# Designing a minibinder against a plasminogen kringle domain

The target is a kringle domain from the plasminogen of the tammar wallaby, Notamacropus eugenii. Plasminogen is the precursor of plasmin, the enzyme that dissolves blood clots.

Target sequence: ECYEGKGENYRGTTSTTISGKKCQAWSSMTPHQHKKTPDNFPNADLIRNYCRNPDGDKSPWCYTMDPTVRWEFCNLEKC

The site combines aromatic side chains on strands with surrounding loops rich in charged residues. A helical, 76-residue minibinder meets it mainly through helices 2 and 3.

Starting binder: SREDERALRRILRRIERRMRRLARQGRLDSRVLNAIERDAVEELRRFVDEHGLSEEVFLDALDELDRFGREYGNFQ

Every verdict on binding here comes from a computed assessment of a modelled complex, so neither structures nor outcomes are measured.

At the start, binder Asp60, Asp63 and Asp66 on helix 3 form salt bridges with target Lys35, Lys36 and Arg70, respectively, while the binder's own Arg70 pairs with target Asp55. Helix 2 meets target Thr68, Val69 and Trp71. All mutations are in the binder, and each mutant is made from and compared with the working design, the best so far.

## Asp60Trp

What happens when a large aromatic replaces this acid on helix 3?

Result: The mutant ranks worse. Asp60 forms a salt bridge with target Lys35, whereas tryptophan only grazes that lysine, and neighbouring binder Leu59 loses contact with target Gln33 and His34. Bulk seems a poor substitute for the charge pair.

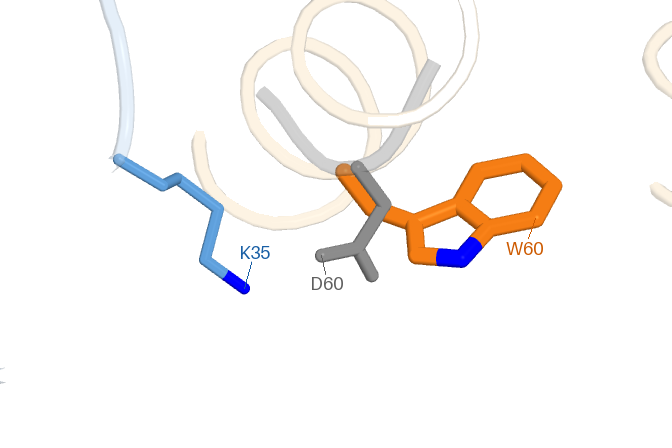
Asp60Trp beside target Lys35, with the old side chain gray, the new one orange and the target residue blue. Only one of the repeated predictions is pictured each time, with dashes for its possible hydrogen bonds; the text goes by what most predictions agree on, which may be fewer bonds.

## Asp60Asn

How does an amide of nearly the same shape as aspartate fare?

Result: Predicted affinity is lower. Asparagine still reaches target Lys35, but through a hydrogen bond instead of a salt bridge, suggesting that the charge itself matters.

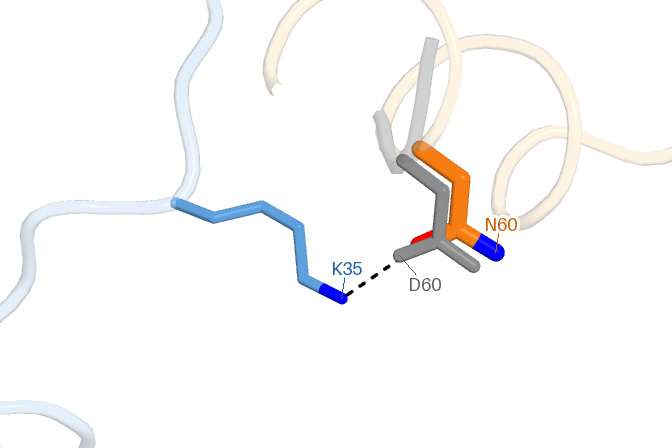
Asp60Asn with target Lys35.

## Phe75Thr

What if the binder's terminal loop trades a ring for a small polar side chain?

Result: The ranking is about the same. Phe75 has no steady partner on the target, and threonine only brushes target Lys58, so there is probably little to lose.

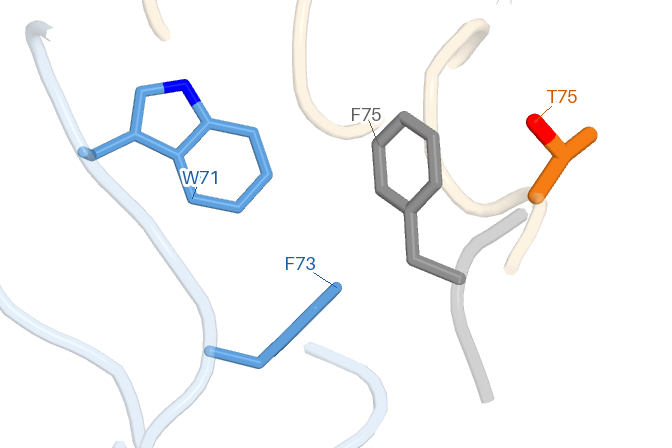
Phe75Thr with target Trp71 and Phe73.

## Asp4Ala, Arg9Tyr and Asn74Asp

What comes of removing two charges from helix 1 and adding one to the terminal loop?

Result: Predicted affinity hardly moves. Positions 4 and 9 make no lasting target contact before or after. Asp74 keeps the asparagine's contact with target Lys58 and adds a salt bridge, yet the set brings no net gain. Exposed charge pairs often repay little more than the cost of shedding water.

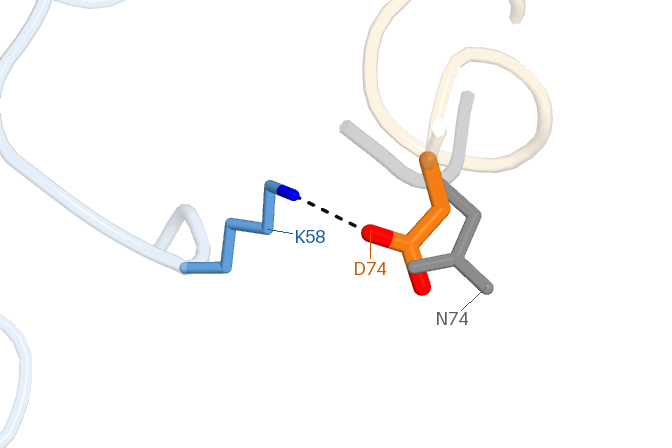
Asn74Asp with target Lys58.

## Leu33Lys, Glu55Ser and Gly69Phe

How does a lysine on helix 2 combine with a serine and a phenylalanine on helix 3?

Result: This mutant ranks roughly level with the working design. Lys33 and Phe69 both rest against target Trp71, which their predecessors only skim, and Lys33 hydrogen-bonds to its backbone. Ser55 gives up a faint contact with target Gln33. Gains and costs may cancel, but they cannot be separated here.

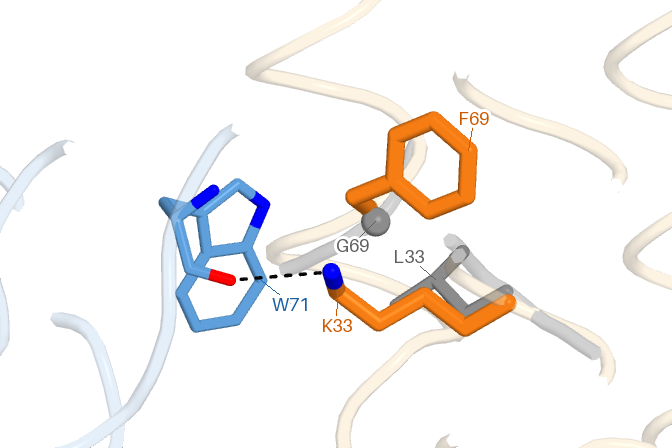
Leu33Lys and Gly69Phe with target Trp71.

## Phe75Val

Does a small, branched hydrophobic residue in the terminal loop change anything?

Result: The ranking is essentially unchanged. Valine, like phenylalanine, finds no stable target contact. Together with the threonine mutant, this suggests that position 75 contributes little.

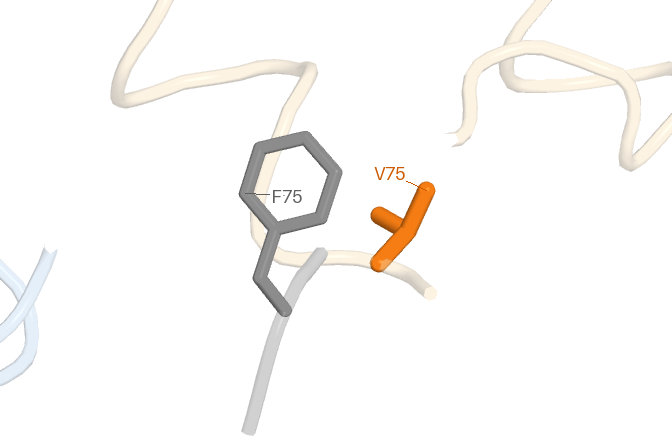
Phe75Val, with the old binder laid onto the new pose and no target residue near enough to draw.

## Asp60Glu

What if position 60 keeps its charge but grows by one methylene group?

Result: It ranks worse. Glutamate makes only glancing contact with target Lys35, and the salt bridge is gone. All three replacements lose that bridge, so the position appears to need both the charge and the length of aspartate.

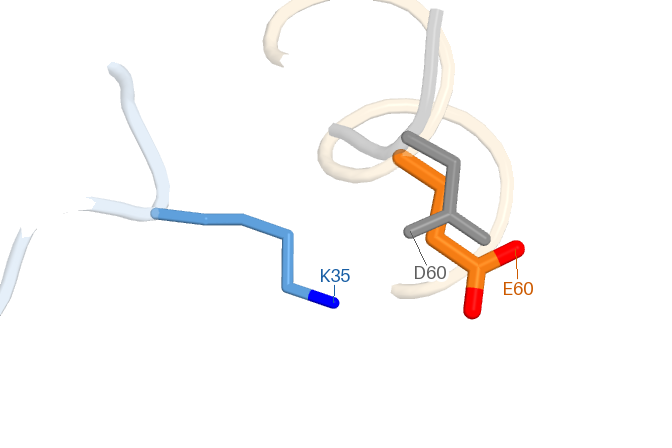
Asp60Glu with target Lys35.

## Glu37Tyr, Arg45His and Gln76Asn

What do two new rings on helix 2 and a shorter terminal residue bring?

Result: Predicted affinity stays about level. Tyr37 retains the hydrogen bond to target Trp71 and adds packing against it and target Arg70. His45, however, loses the arginine's hydrogen bond to target Gln33, while residue 76 shifts its light touch from target Lys58 to Ile18. These effects may offset one another.

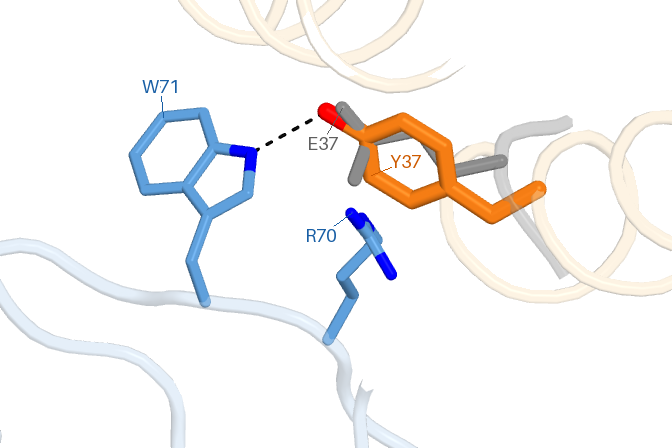
Glu37Tyr with target Arg70 and Trp71.

## Glu37Gln

What happens when this helix 2 acid becomes its neutral amide?

Result: The mutant ranks slightly better and becomes the working design. Glutamate's hydrogen bond to target Trp71 gives way to marginal contacts with target Arg70 and Trp71, so the contacts do not explain the gain. Possibly a neutral group is easier to shield from water beside the indole ring.

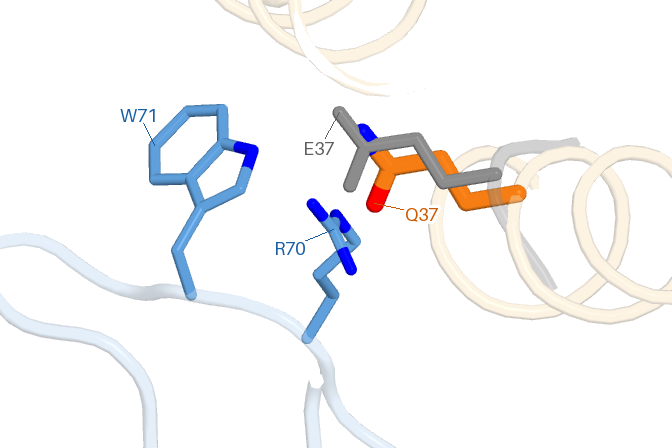
Glu37Gln with target Arg70 and Trp71.

## Arg9Phe

Does exchanging a positive charge for a ring on helix 1 matter?

Result: There is no appreciable change in rank. Neither side chain engages the target. Elsewhere, binder Asp66 settles against target Tyr63 and Trp71, without evident benefit.

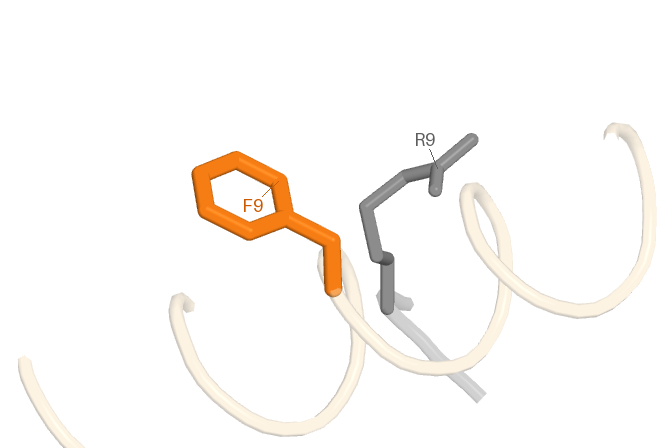
Arg9Phe, with no target residue close enough to draw.

## Gln76Tyr

How about an aromatic residue at the binder's C-terminus?

Result: Predicted affinity is much the same. Glutamine lightly touches target Lys58 and Phe73, while Tyr76 makes a backbone hydrogen bond with that lysine. Binder Arg38 meanwhile loses its hydrogen bond to the backbone of target Thr68, perhaps an even trade.

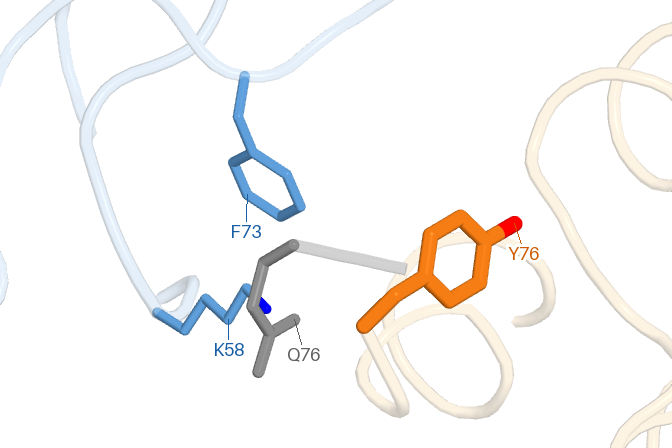
Gln76Tyr with target Lys58 and Phe73.

## Ser30Trp, Glu42Arg and Gly73Ala

What follows from a tryptophan and a charge reversal on helix 2, plus a methyl group in the terminal loop?

Result: Predicted affinity is higher, and all three mutations enter the working design. Ser30 has no steady target contact, but Trp30 lies against target Trp71 and Phe73, and binder Gln37 now hydrogen-bonds to that Trp71. Position 42 stays out of the interface. Ala73 exchanges glycine's backbone hydrogen bond with target Lys58 for slight contact with the same two rings. Burial of aromatic surface is a plausible cause, though this mutant cannot assign the credit.

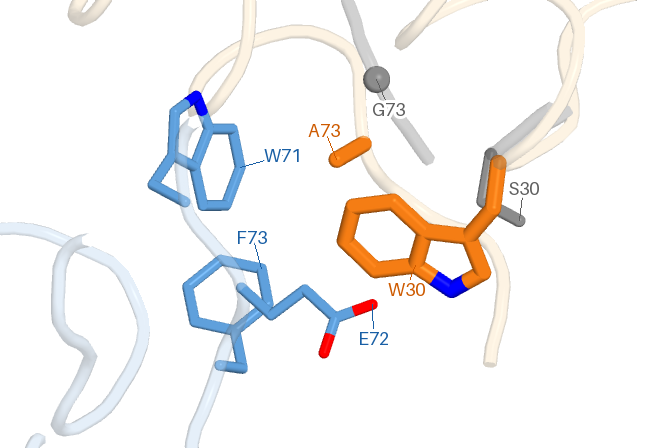
Gly73Ala and Ser30Trp with target Trp71, Glu72 and Phe73.

## Phe58Tyr

What does adding a hydroxyl to this helix 3 ring do?

Result: The design ranks slightly better, and Tyr58 is carried forward. Either ring only grazes target Gln33, so the contacts leave the small gain unexplained.

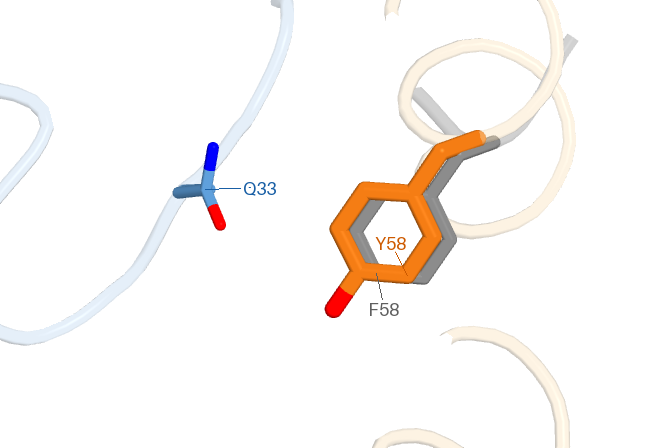
Phe58Tyr with target Gln33.

## Gly69Ser

What if this glycine in helix 3 acquires a small polar side chain?

Result: The ranking holds steady, and glycine stays. Serine, like glycine, sits at the edge of contact with target Trp71 and adds no new interaction.

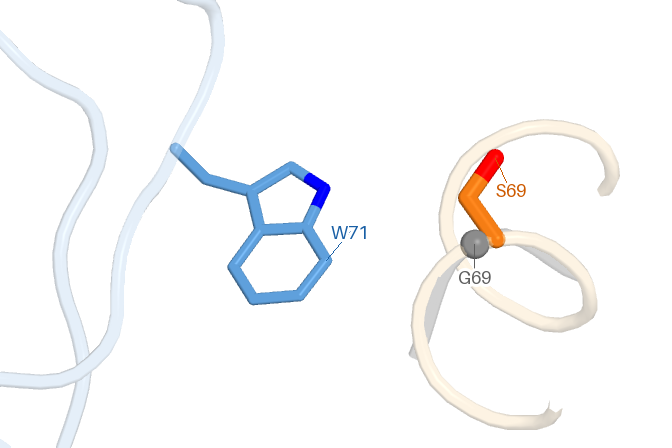
Gly69Ser with target Trp71.

## Trp30Ile

How does a smaller, aliphatic side chain compare with tryptophan on helix 2?

Result: Predicted affinity is lower. Isoleucine loses the packing against target Trp71 and Phe73, and binder Arg70 comes away from target Trp61 and Trp71. This single mutation supports a role for Trp30: hydrophobicity alone seems insufficient without the reach and broad face of the indole.

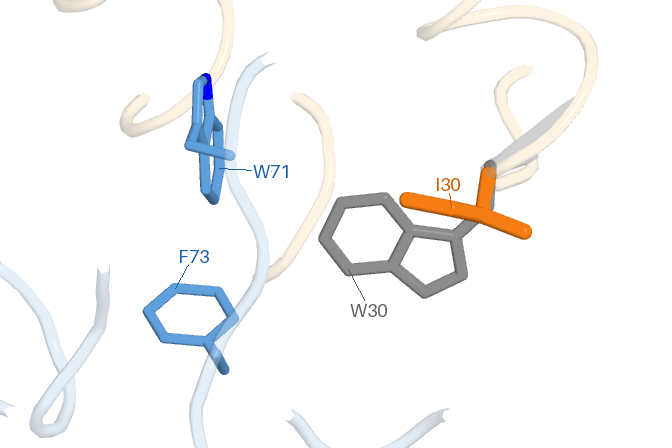
Trp30Ile with target Trp71 and Phe73.

## Gly69Ala

How does alanine, which generally favors helices, fare at position 69?

Result: The mutant ranks slightly worse and is set aside. Alanine makes firmer contact with target Trp71 than glycine does, but binder Leu59 loses target Gln33 and His34, and binder Leu62 loses target Arg70. Helix 3 may shift subtly, although Phe75Thr loses those same contacts without penalty, so the cause is uncertain.

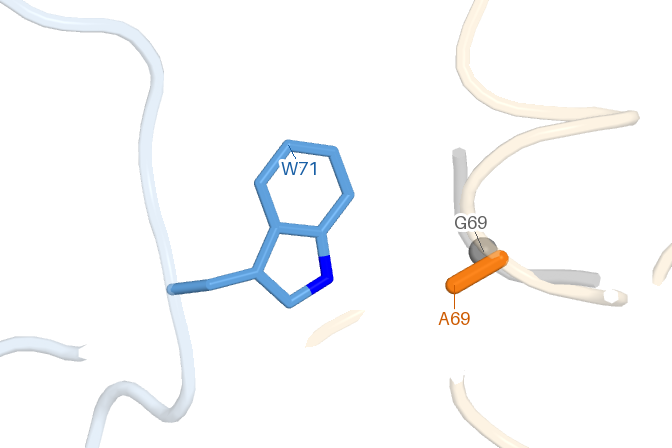
Gly69Ala with target Trp71.

## The resulting design

The best design carries Ser30Trp, Glu37Gln, Glu42Arg, Phe58Tyr and Gly73Ala. It ranks far better than the start, and its interface is predicted with confidence.

Final binder: SREDERALRRILRRIERRMRRLARQGRLDWRVLNAIQRDAVRELRRFVDEHGLSEEVYLDALDELDRFGREYANFQ

In this model, binder Glu56 joins Asp60 in pairing with target Lys35, and binder Ala73 shows a backbone hydrogen bond with target Lys58.

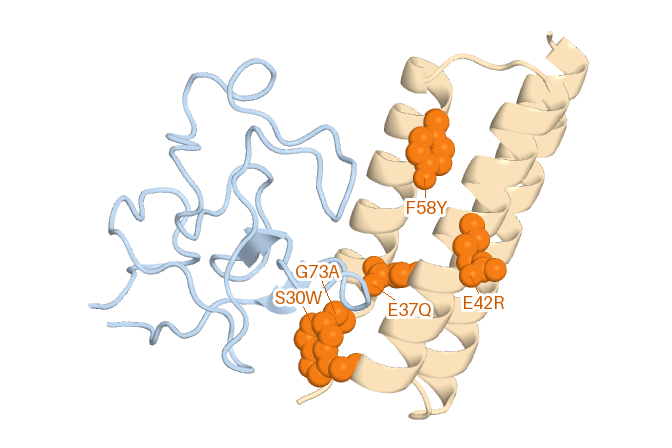
The whole final complex, with the target pale blue, the binder pale orange and side chains that differ from the start as orange spheres.

## What does this target want from a binder?

The predictions favor acids along helix 3 facing the target's basic residues: Glu56 and Asp60 for target Lys35, Asp63 for target Lys36, and Asp66 for target Arg70, with a hydrogen bond to target Tyr63. Binder Leu59 and Leu62 supply nonpolar packing around target Gln33, while binder Arg70 pairs with target Asp55 and Asp57 and rests on target Trp61 and Trp71. Of these binder positions, only 60 is tested by mutation.

On helix 2, they favor tryptophan at position 30, covering target Trp71 and Phe73, with binder Asn34 and Arg38 meeting target Val69 and Thr68. Glutamine at binder position 37 is a slight preference, as is tyrosine at 58 on helix 3.

The mutations tried in helix 1 and at binder positions 74 to 76 offer little. The predictions argue against replacing Asp60, even with glutamate, against shrinking Trp30 to isoleucine and, more mildly, against alanine at position 69.